Single replacements in a minibinder against an archaeal NFACT RNA-binding domain-containing protein

Target sequence: MVNNFRKFTLDTGKDILAGKDANSNDGLVAQSKPKDVLLHTLAPGSPFVNVGENPEKGELKEAAIFCASKSQAWRDVKKDVVVNWFYKKDTTKGKKDKPGLWHTKHEGKIVVKKDEIIRLIDSQSQ

Starting binder, 63 residues: MIKILKSKEKDNILYVEFELYDKPYEAKIDFSGEKPQVHLSPGVLYGNKKDFVEEIEELVKKR

The predicted pose of the binder on its target:
């Protein structure tokens, strides 16, 4: 059975979801509740990440590091990554938008440092 | 559909102003490294870097 979403467990024990490709990204955003907080890198080529409602500040930061770690910007350049965070209610998708393409009306920004990404990746290895 | 408004290339960096659904955006694509690095103004979230870069390059090269 194919899993539509990645699952990642934050230090708090909270599970968050991420897309694997353009179609699962669309599914993840579409099923999100209006007050859910989502993340995506500013640069093209990122998973959408759903961290749920009212994340703690640390949870939001941790989700941003995870988002960056799975992005094409990180894979290809290995530098700091800018991650946007936004509410589901502030997203739109036009009728002719390709899978994976979304628009945001309002967003916040978190700059994820290279060392934070490396540390996450190292913590996931044995 | 992306519509190019302005473009300029300097020092292996392509600077682009473009329009999507009548709203303007800016992109800076730095080709100086091994892989292109994209800087994009906020408000639009693109799913694939290669597709974005190829589309921009094709439209800038134009007719």
């Amino acid at each position: 059975m194919v899993n539509n979403f990645r699952k990642f467990t934050l230090d708090t024990g909270k599970d968050i979801l991420a897309g694997k490709d353009a179609n699962s990204n669309d599914g993840l955003v579409a099923q999100s509740k209006p007050k859910d907080v989502l993340l995506h890198t500013l640069a093209p080529g990122s998973p959408f990440v759903n961290v749920g409602e009212n994340p703690e500040k640390g949870e939001l930061k941790e989700a941003a590091i995870f988002c960056a770690s799975k992005s094409q910007a990180w894979r290809d350049v290995k530098k700091d990554v800018v991650v946007n965070w936004f509410y589901k209610k502030d997203t739109t998708k036009g009728k002719k938008d390709k899978p994976g393409l979304w628009h945001t009306k309002h967003e916040g920004k978190i700059v994820v440092k290279k060392d934070e990404i490396i540390r996450l990746i190292d913590s996931q290895s044995q | 559909m992306i519509k190019i408004l302005k473009s300029k290339e300097k020092d292996n960096i392509l600077y682009v102003e473009f329009e999507l659904y009548d709203k303007p955006y800016e992109a800076k694509i730095d080709f100086s490294g091994e892989k292109p690095q994209v800087h994009l103004s906020p408000g639009v979230l693109y799913g694939n870097k290669k597709d974005f870069v190829e589309e921009i390059e094709e439209l800038v090269k134009k007719r």

The site on the NFACT protein comprised His40 and the loop following it, a helical stretch around Gln72 and Asp76, and the loop and strand running from Thr92 to Glu107. All structures and effects on binding were computational predictions, not measurements. Each mutant was made from, and compared with, the best design so far, called the baseline.

1. With alanine in place of Lys49, the binder showed a large predicted loss of affinity. In the binder's helix, the lysine had packed against target Pro44, formed a salt bridge with Asp76 and made a backbone hydrogen bond with Gln72. The mutant could not be placed reliably on the target, plausibly because a methyl group has neither the reach nor the charge of lysine.

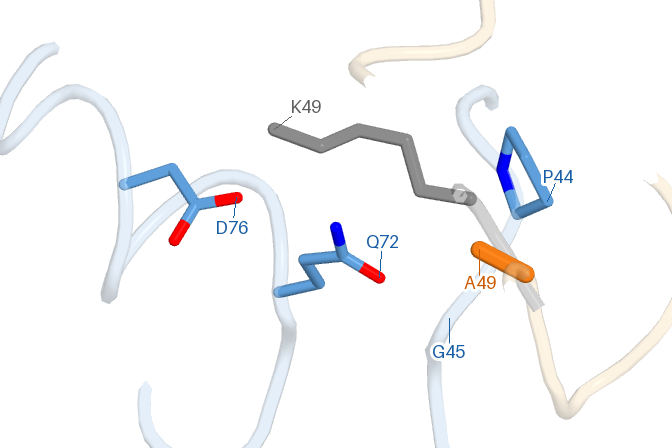
Alanine (orange) in place of Lys49 (gray), with target Pro44, Gly45, Gln72 and Asp76 (blue). Only one of the repeated predictions is pictured each time, with dashes for its possible hydrogen bonds; the text counts only contacts that most of the models share.

2. With asparagine in place of Tyr25, the binder appeared in the model to underperform the baseline. The tyrosine, on the third strand, had only grazed target His103, and asparagine made no lasting contact. Although binder Leu45 gained packing against target Trp102, the smaller amide may have left this edge of the interface less well supported.

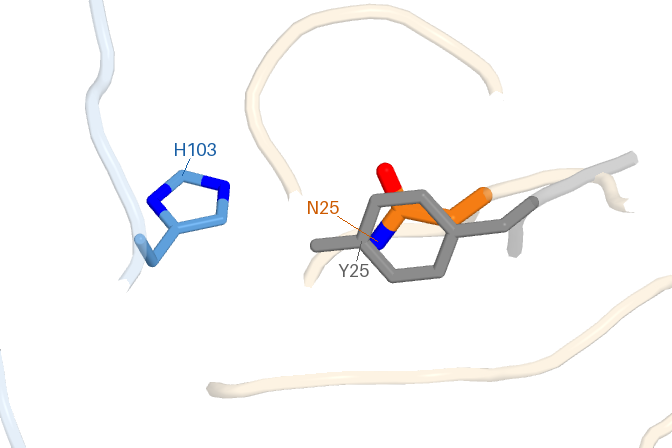
Asparagine in place of Tyr25, with target His103.

3. With tyrosine in place of Val44, computed binding was much weaker than for the baseline. This fifth-strand valine had lightly touched target Leu101, Trp102 and His103, and the mutant had no dependable bound arrangement. Valine favors strand geometry and may have positioned the neighboring Leu45, whose backbone paired with target Trp102.

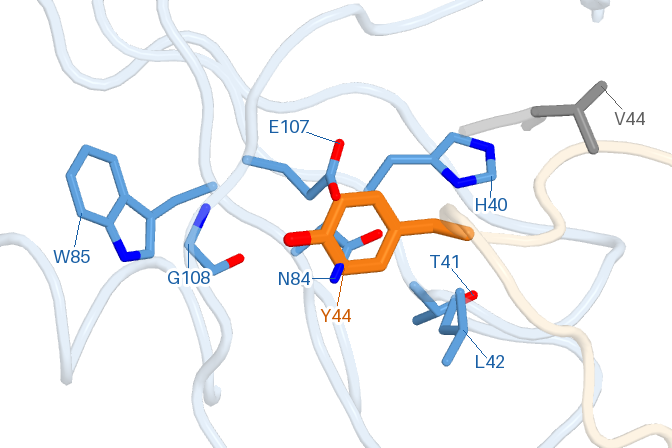
Tyrosine in place of Val44, laid onto the earlier pose, with target residues including His40, Leu42, Asn84 and Glu107.

4. For histidine in place of Tyr21, the predicted verdict was better, and the mutant became the baseline. The loop tyrosine had hydrogen-bonded to target Asp97 and packed against Asp97 and His103. Histidine kept the hydrogen bond and the His103 packing. The smaller polar ring may have fitted more comfortably beside the carboxylate, though no added contact explained the gain.

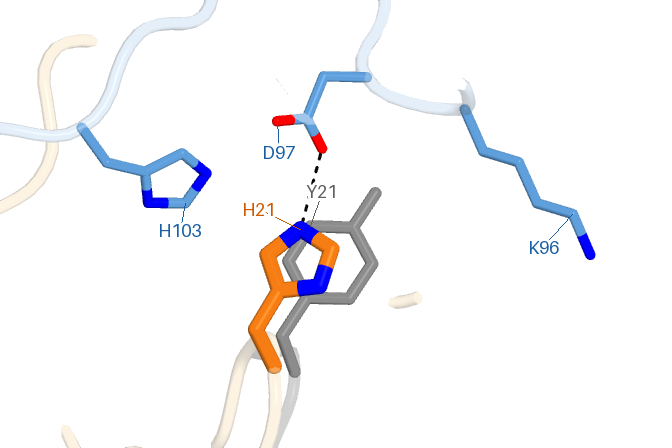
Histidine in place of Tyr21, with target Lys96, Asp97 and His103.

5. With aspartate in place of Glu55, the modelled interaction suffered greatly. Both acids, on the binder's helix, formed a salt bridge with target Lys98. However, binder Leu20 and His21 lost their packing on target His103, while Lys23 and Tyr25 gained contacts with it and binder Pro42 met target Leu42. Keeping the bridge with a shorter side chain may have shifted the binder unfavorably.

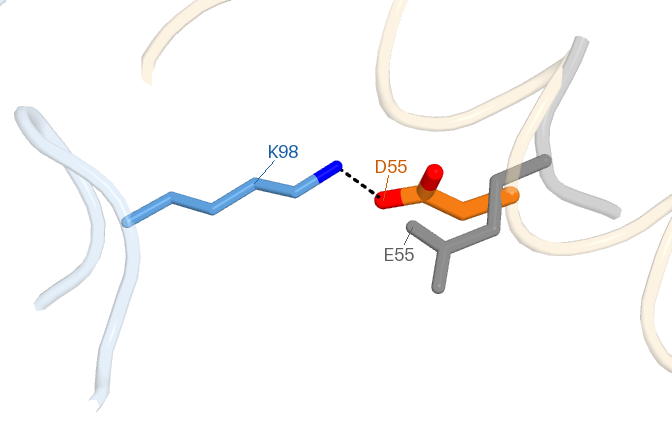
Aspartate in place of Glu55, with target Lys98.

6. With phenylalanine in place of Leu20, predicted binding was better than that of the baseline, and the replacement was kept. The second-strand leucine had packed only against target His103, whereas the broader ring also covered Asp97, Leu101 and Trp102, which probably accounted for the gain. Binder Met1 and Tyr25 acquired hydrogen bonds to target Asp97 and His103, respectively, and His21 reached target Thr92, although Gln37 left target Val77.

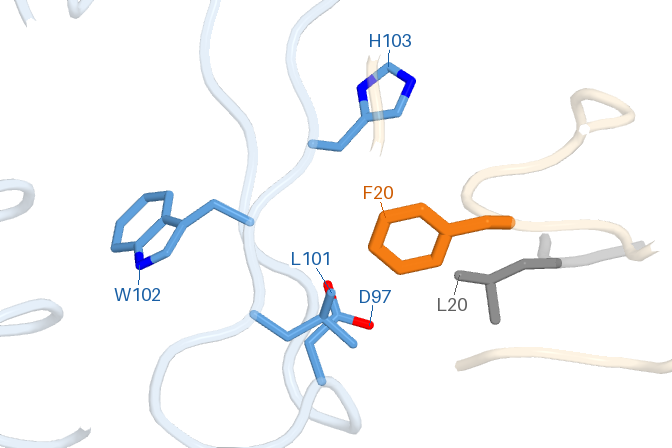
Phenylalanine in place of Leu20, with target Asp97, Leu101, Trp102 and His103.

7. Glutamate in place of Val44 brought a large computed loss of affinity. Valine had brushed target Leu42, Leu101 and Trp102, and the mutant's placement was uncertain. Since both an aromatic and an acidic side chain fared badly, the position seemed to need something compact and nonpolar.

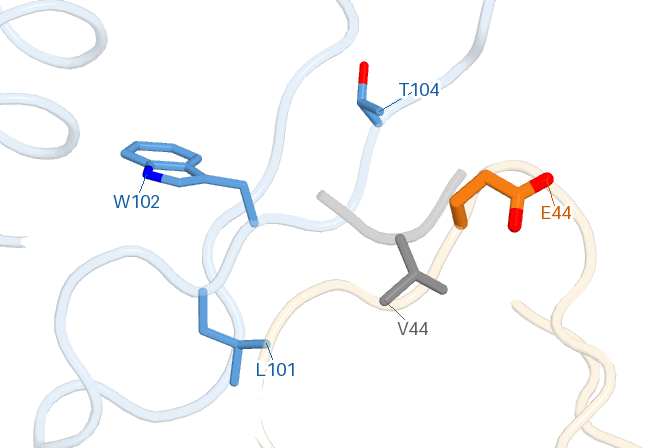
Glutamate in place of Val44, with target Leu101, Trp102 and Thr104.

8. With phenylalanine in place of Tyr46, the binder was predicted to fall short of the baseline. This fifth-strand residue kept its backbone hydrogen bond with target Gly45 and its packing on Leu101, but lost its packing on Pro44. The tyrosine hydroxyl may have helped to seat the ring against that proline.

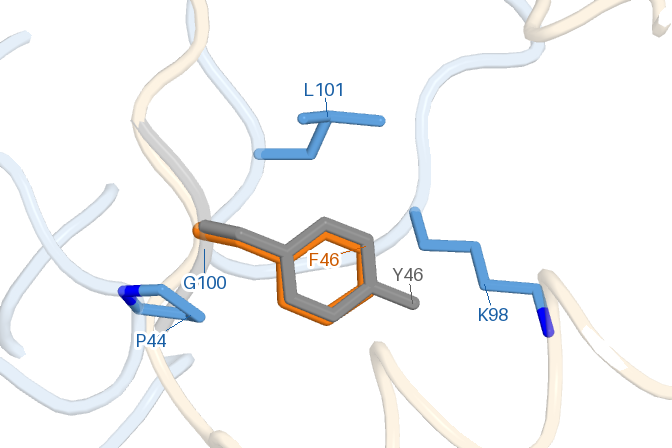
Phenylalanine in place of Tyr46, with target Pro44, Lys98, Gly100 and Leu101.

9. With glutamine in place of Tyr46, expected binding was far weaker, and no convincing complex emerged. A flexible amide presumably could not substitute for a ring packed against target Pro44 and Leu101. The milder loss with phenylalanine suggested that the ring mattered most, with a further contribution from the hydroxyl.

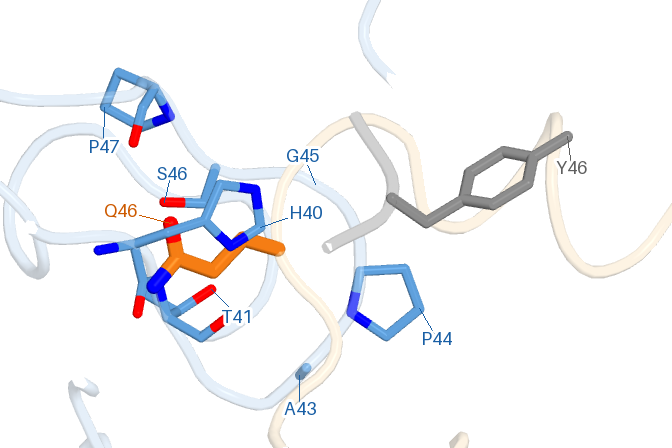
Glutamine in place of Tyr46, laid onto the earlier pose, with target residues including His40, Pro44, Gly45 and Ser46.

10. For asparagine in place of Ser41, the computed verdict was much worse. The serine had only skimmed target Leu42, which did not explain why the mutant lacked a trustworthy position on the target. A small residue may have been needed to shape the binder loop leading into the fifth strand.

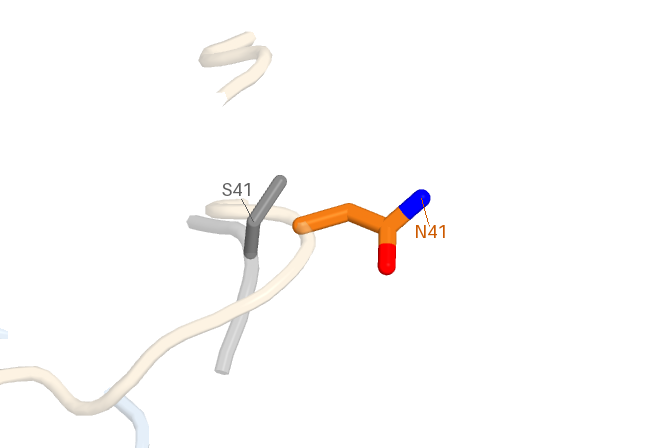
Asparagine in place of Ser41, with no target residue near enough to be drawn.

11. With histidine in place of Pro42, the predicted interaction suffered severely. The loop proline had packed against target Leu42 and Glu107, while histidine just brushed Leu42. Binder Gly43 also lost its backbone hydrogen bond with target Thr104, and Tyr46 came away from target Pro44. Proline's rigidity had probably kept this segment aligned with the target.

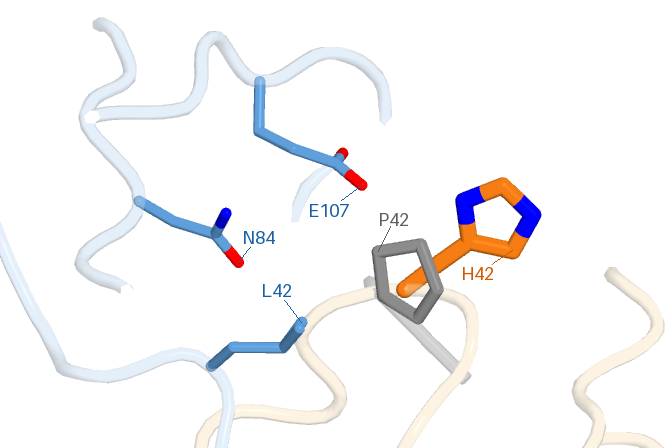
Histidine in place of Pro42, with target Leu42, Asn84 and Glu107.

12. With leucine in place of Lys23, modelled binding was far worse than that of the baseline. The third-strand lysine had made slight contact with target His103 and Lys105, and leucine with His103 alone. Binder Tyr46 again lost its packing on target Pro44, but the local contacts did not account for so large an effect.

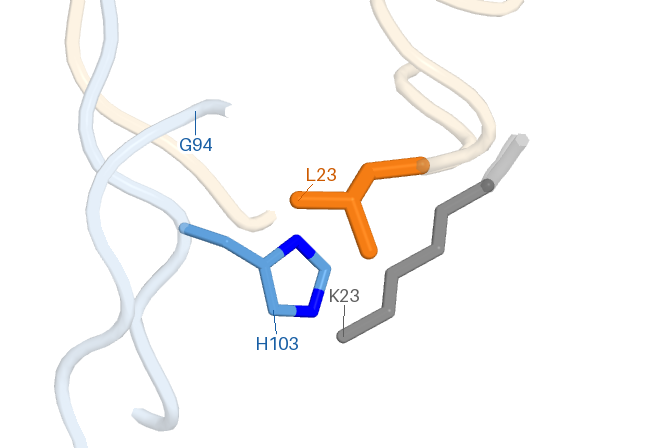
Leucine in place of Lys23, with the old binder laid onto the new pose, beside target Gly94 and His103.

13. With serine in place of Gly47, the binder showed a predicted gain in affinity and became the baseline. The loop glycine had offered only a backbone hydrogen bond with target Gly100. Serine kept it, packed against Ala22 and Gly100, paired its backbone with Ser46, and added hydrogen bonds to Asn25 and the Gly100 backbone. A small hydroxyl side chain apparently suited this polar niche.

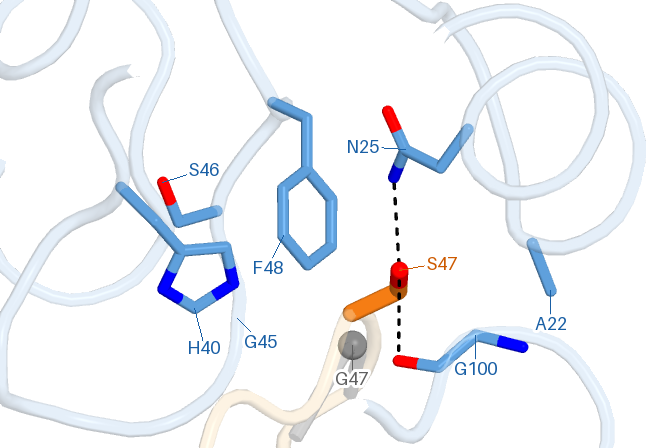
Serine in place of Gly47, with target residues including Ala22, Asn25, Ser46 and Gly100.

14. With histidine in place of Ser47, the binder was computed to underperform the baseline by a wide margin. Histidine still packed against target Ala22 and Gly100, and its backbone bonded with Gly45 as well as Ser46 and Gly100. However, the serine's additional hydrogen bonds to Asn25 and Gly100 disappeared. Because glycine had been tolerated without them, the ring's bulk probably contributed too.

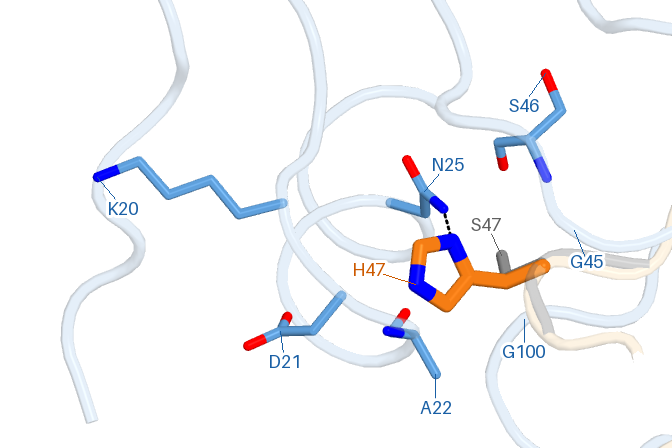
Histidine in place of Ser47, with target residues including Ala22, Asn25, Gly45, Ser46 and Gly100.

15. With methionine in place of Leu40, predicted binding was about the same, and leucine was retained. Both hydrophobic side chains packed from the fourth strand against target Pro44, suggesting some latitude in shape. A backbone bond from binder Ser47 to target Gly45 and a salt bridge from binder Glu55 to target Lys98 appeared without evident benefit.

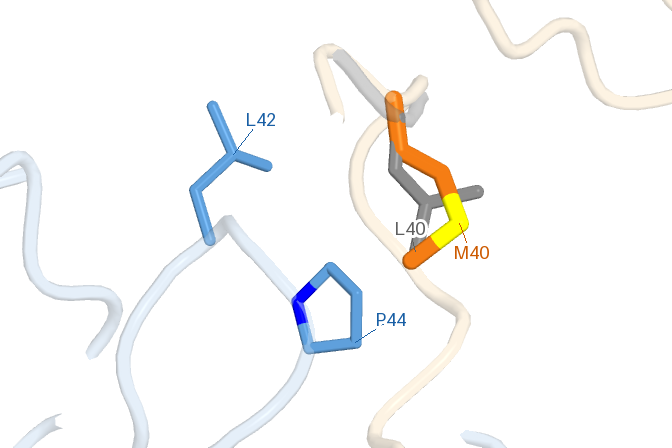
Methionine in place of Leu40, with target Leu42 and Pro44.

16. For valine in place of Ile13, the computed verdict was neutral, and isoleucine stayed. Neither made persistent contact with the target, and this conservative change in the second strand presumably left the fold intact.

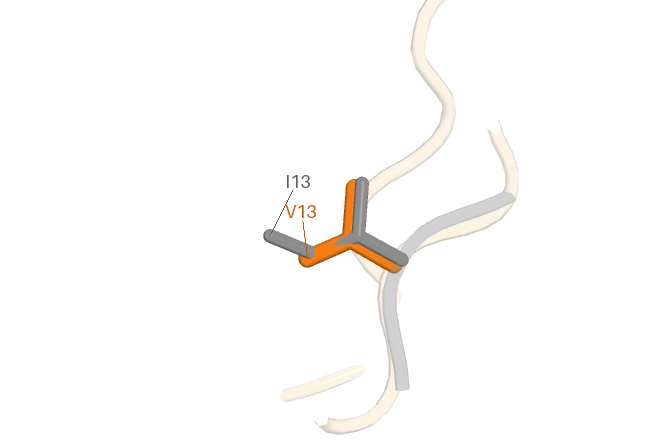
Valine in place of Ile13, with no target residue near enough to be drawn.

The best design was mutant 13, which carried Phe20, His21 and Ser47. Its interface was confidently modelled, and it was predicted to bind far better than the starting binder.

Final binder: MIKILKSKEKDNILYVEFEFHDKPYEAKIDFSGEKPQVHLSPGVLYSNKKDFVEEIEELVKKR

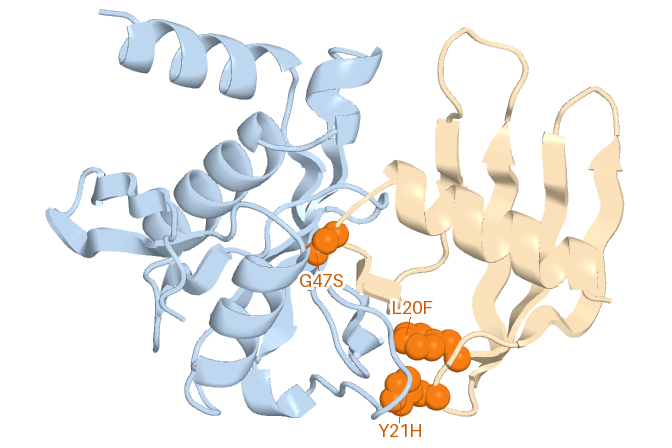
The final complex, with the target in pale blue, the binder in pale orange and the side chains differing from the start as orange spheres.

The predictions favored a binder whose segment from Gly43 to Ser47 made backbone hydrogen bonds with the target. Within it, Leu45 packed against target His40, Phe48, Phe86, Trp102 and Thr104, tyrosine at 46 covered target Pro44 and Leu101, and serine at 47 reached target Asn25 and Gly100. Serine, proline and valine were preferred at the supporting binder positions 41, 42 and 44.

Around target Asp97 and His103, the predictions favored rings: phenylalanine at binder position 20, histidine at 21 and tyrosine at 25. Target Pro44 accepted either leucine or methionine from position 40, while Asp76 was matched by lysine at 49 and Lys98 by glutamate at 55. The models disfavored shortening those charged side chains, removing the ring or hydroxyl at 46, putting leucine at 23, and introducing the larger residues tried at 41, 42, 44 and 47, even where the original residue hardly touched the target.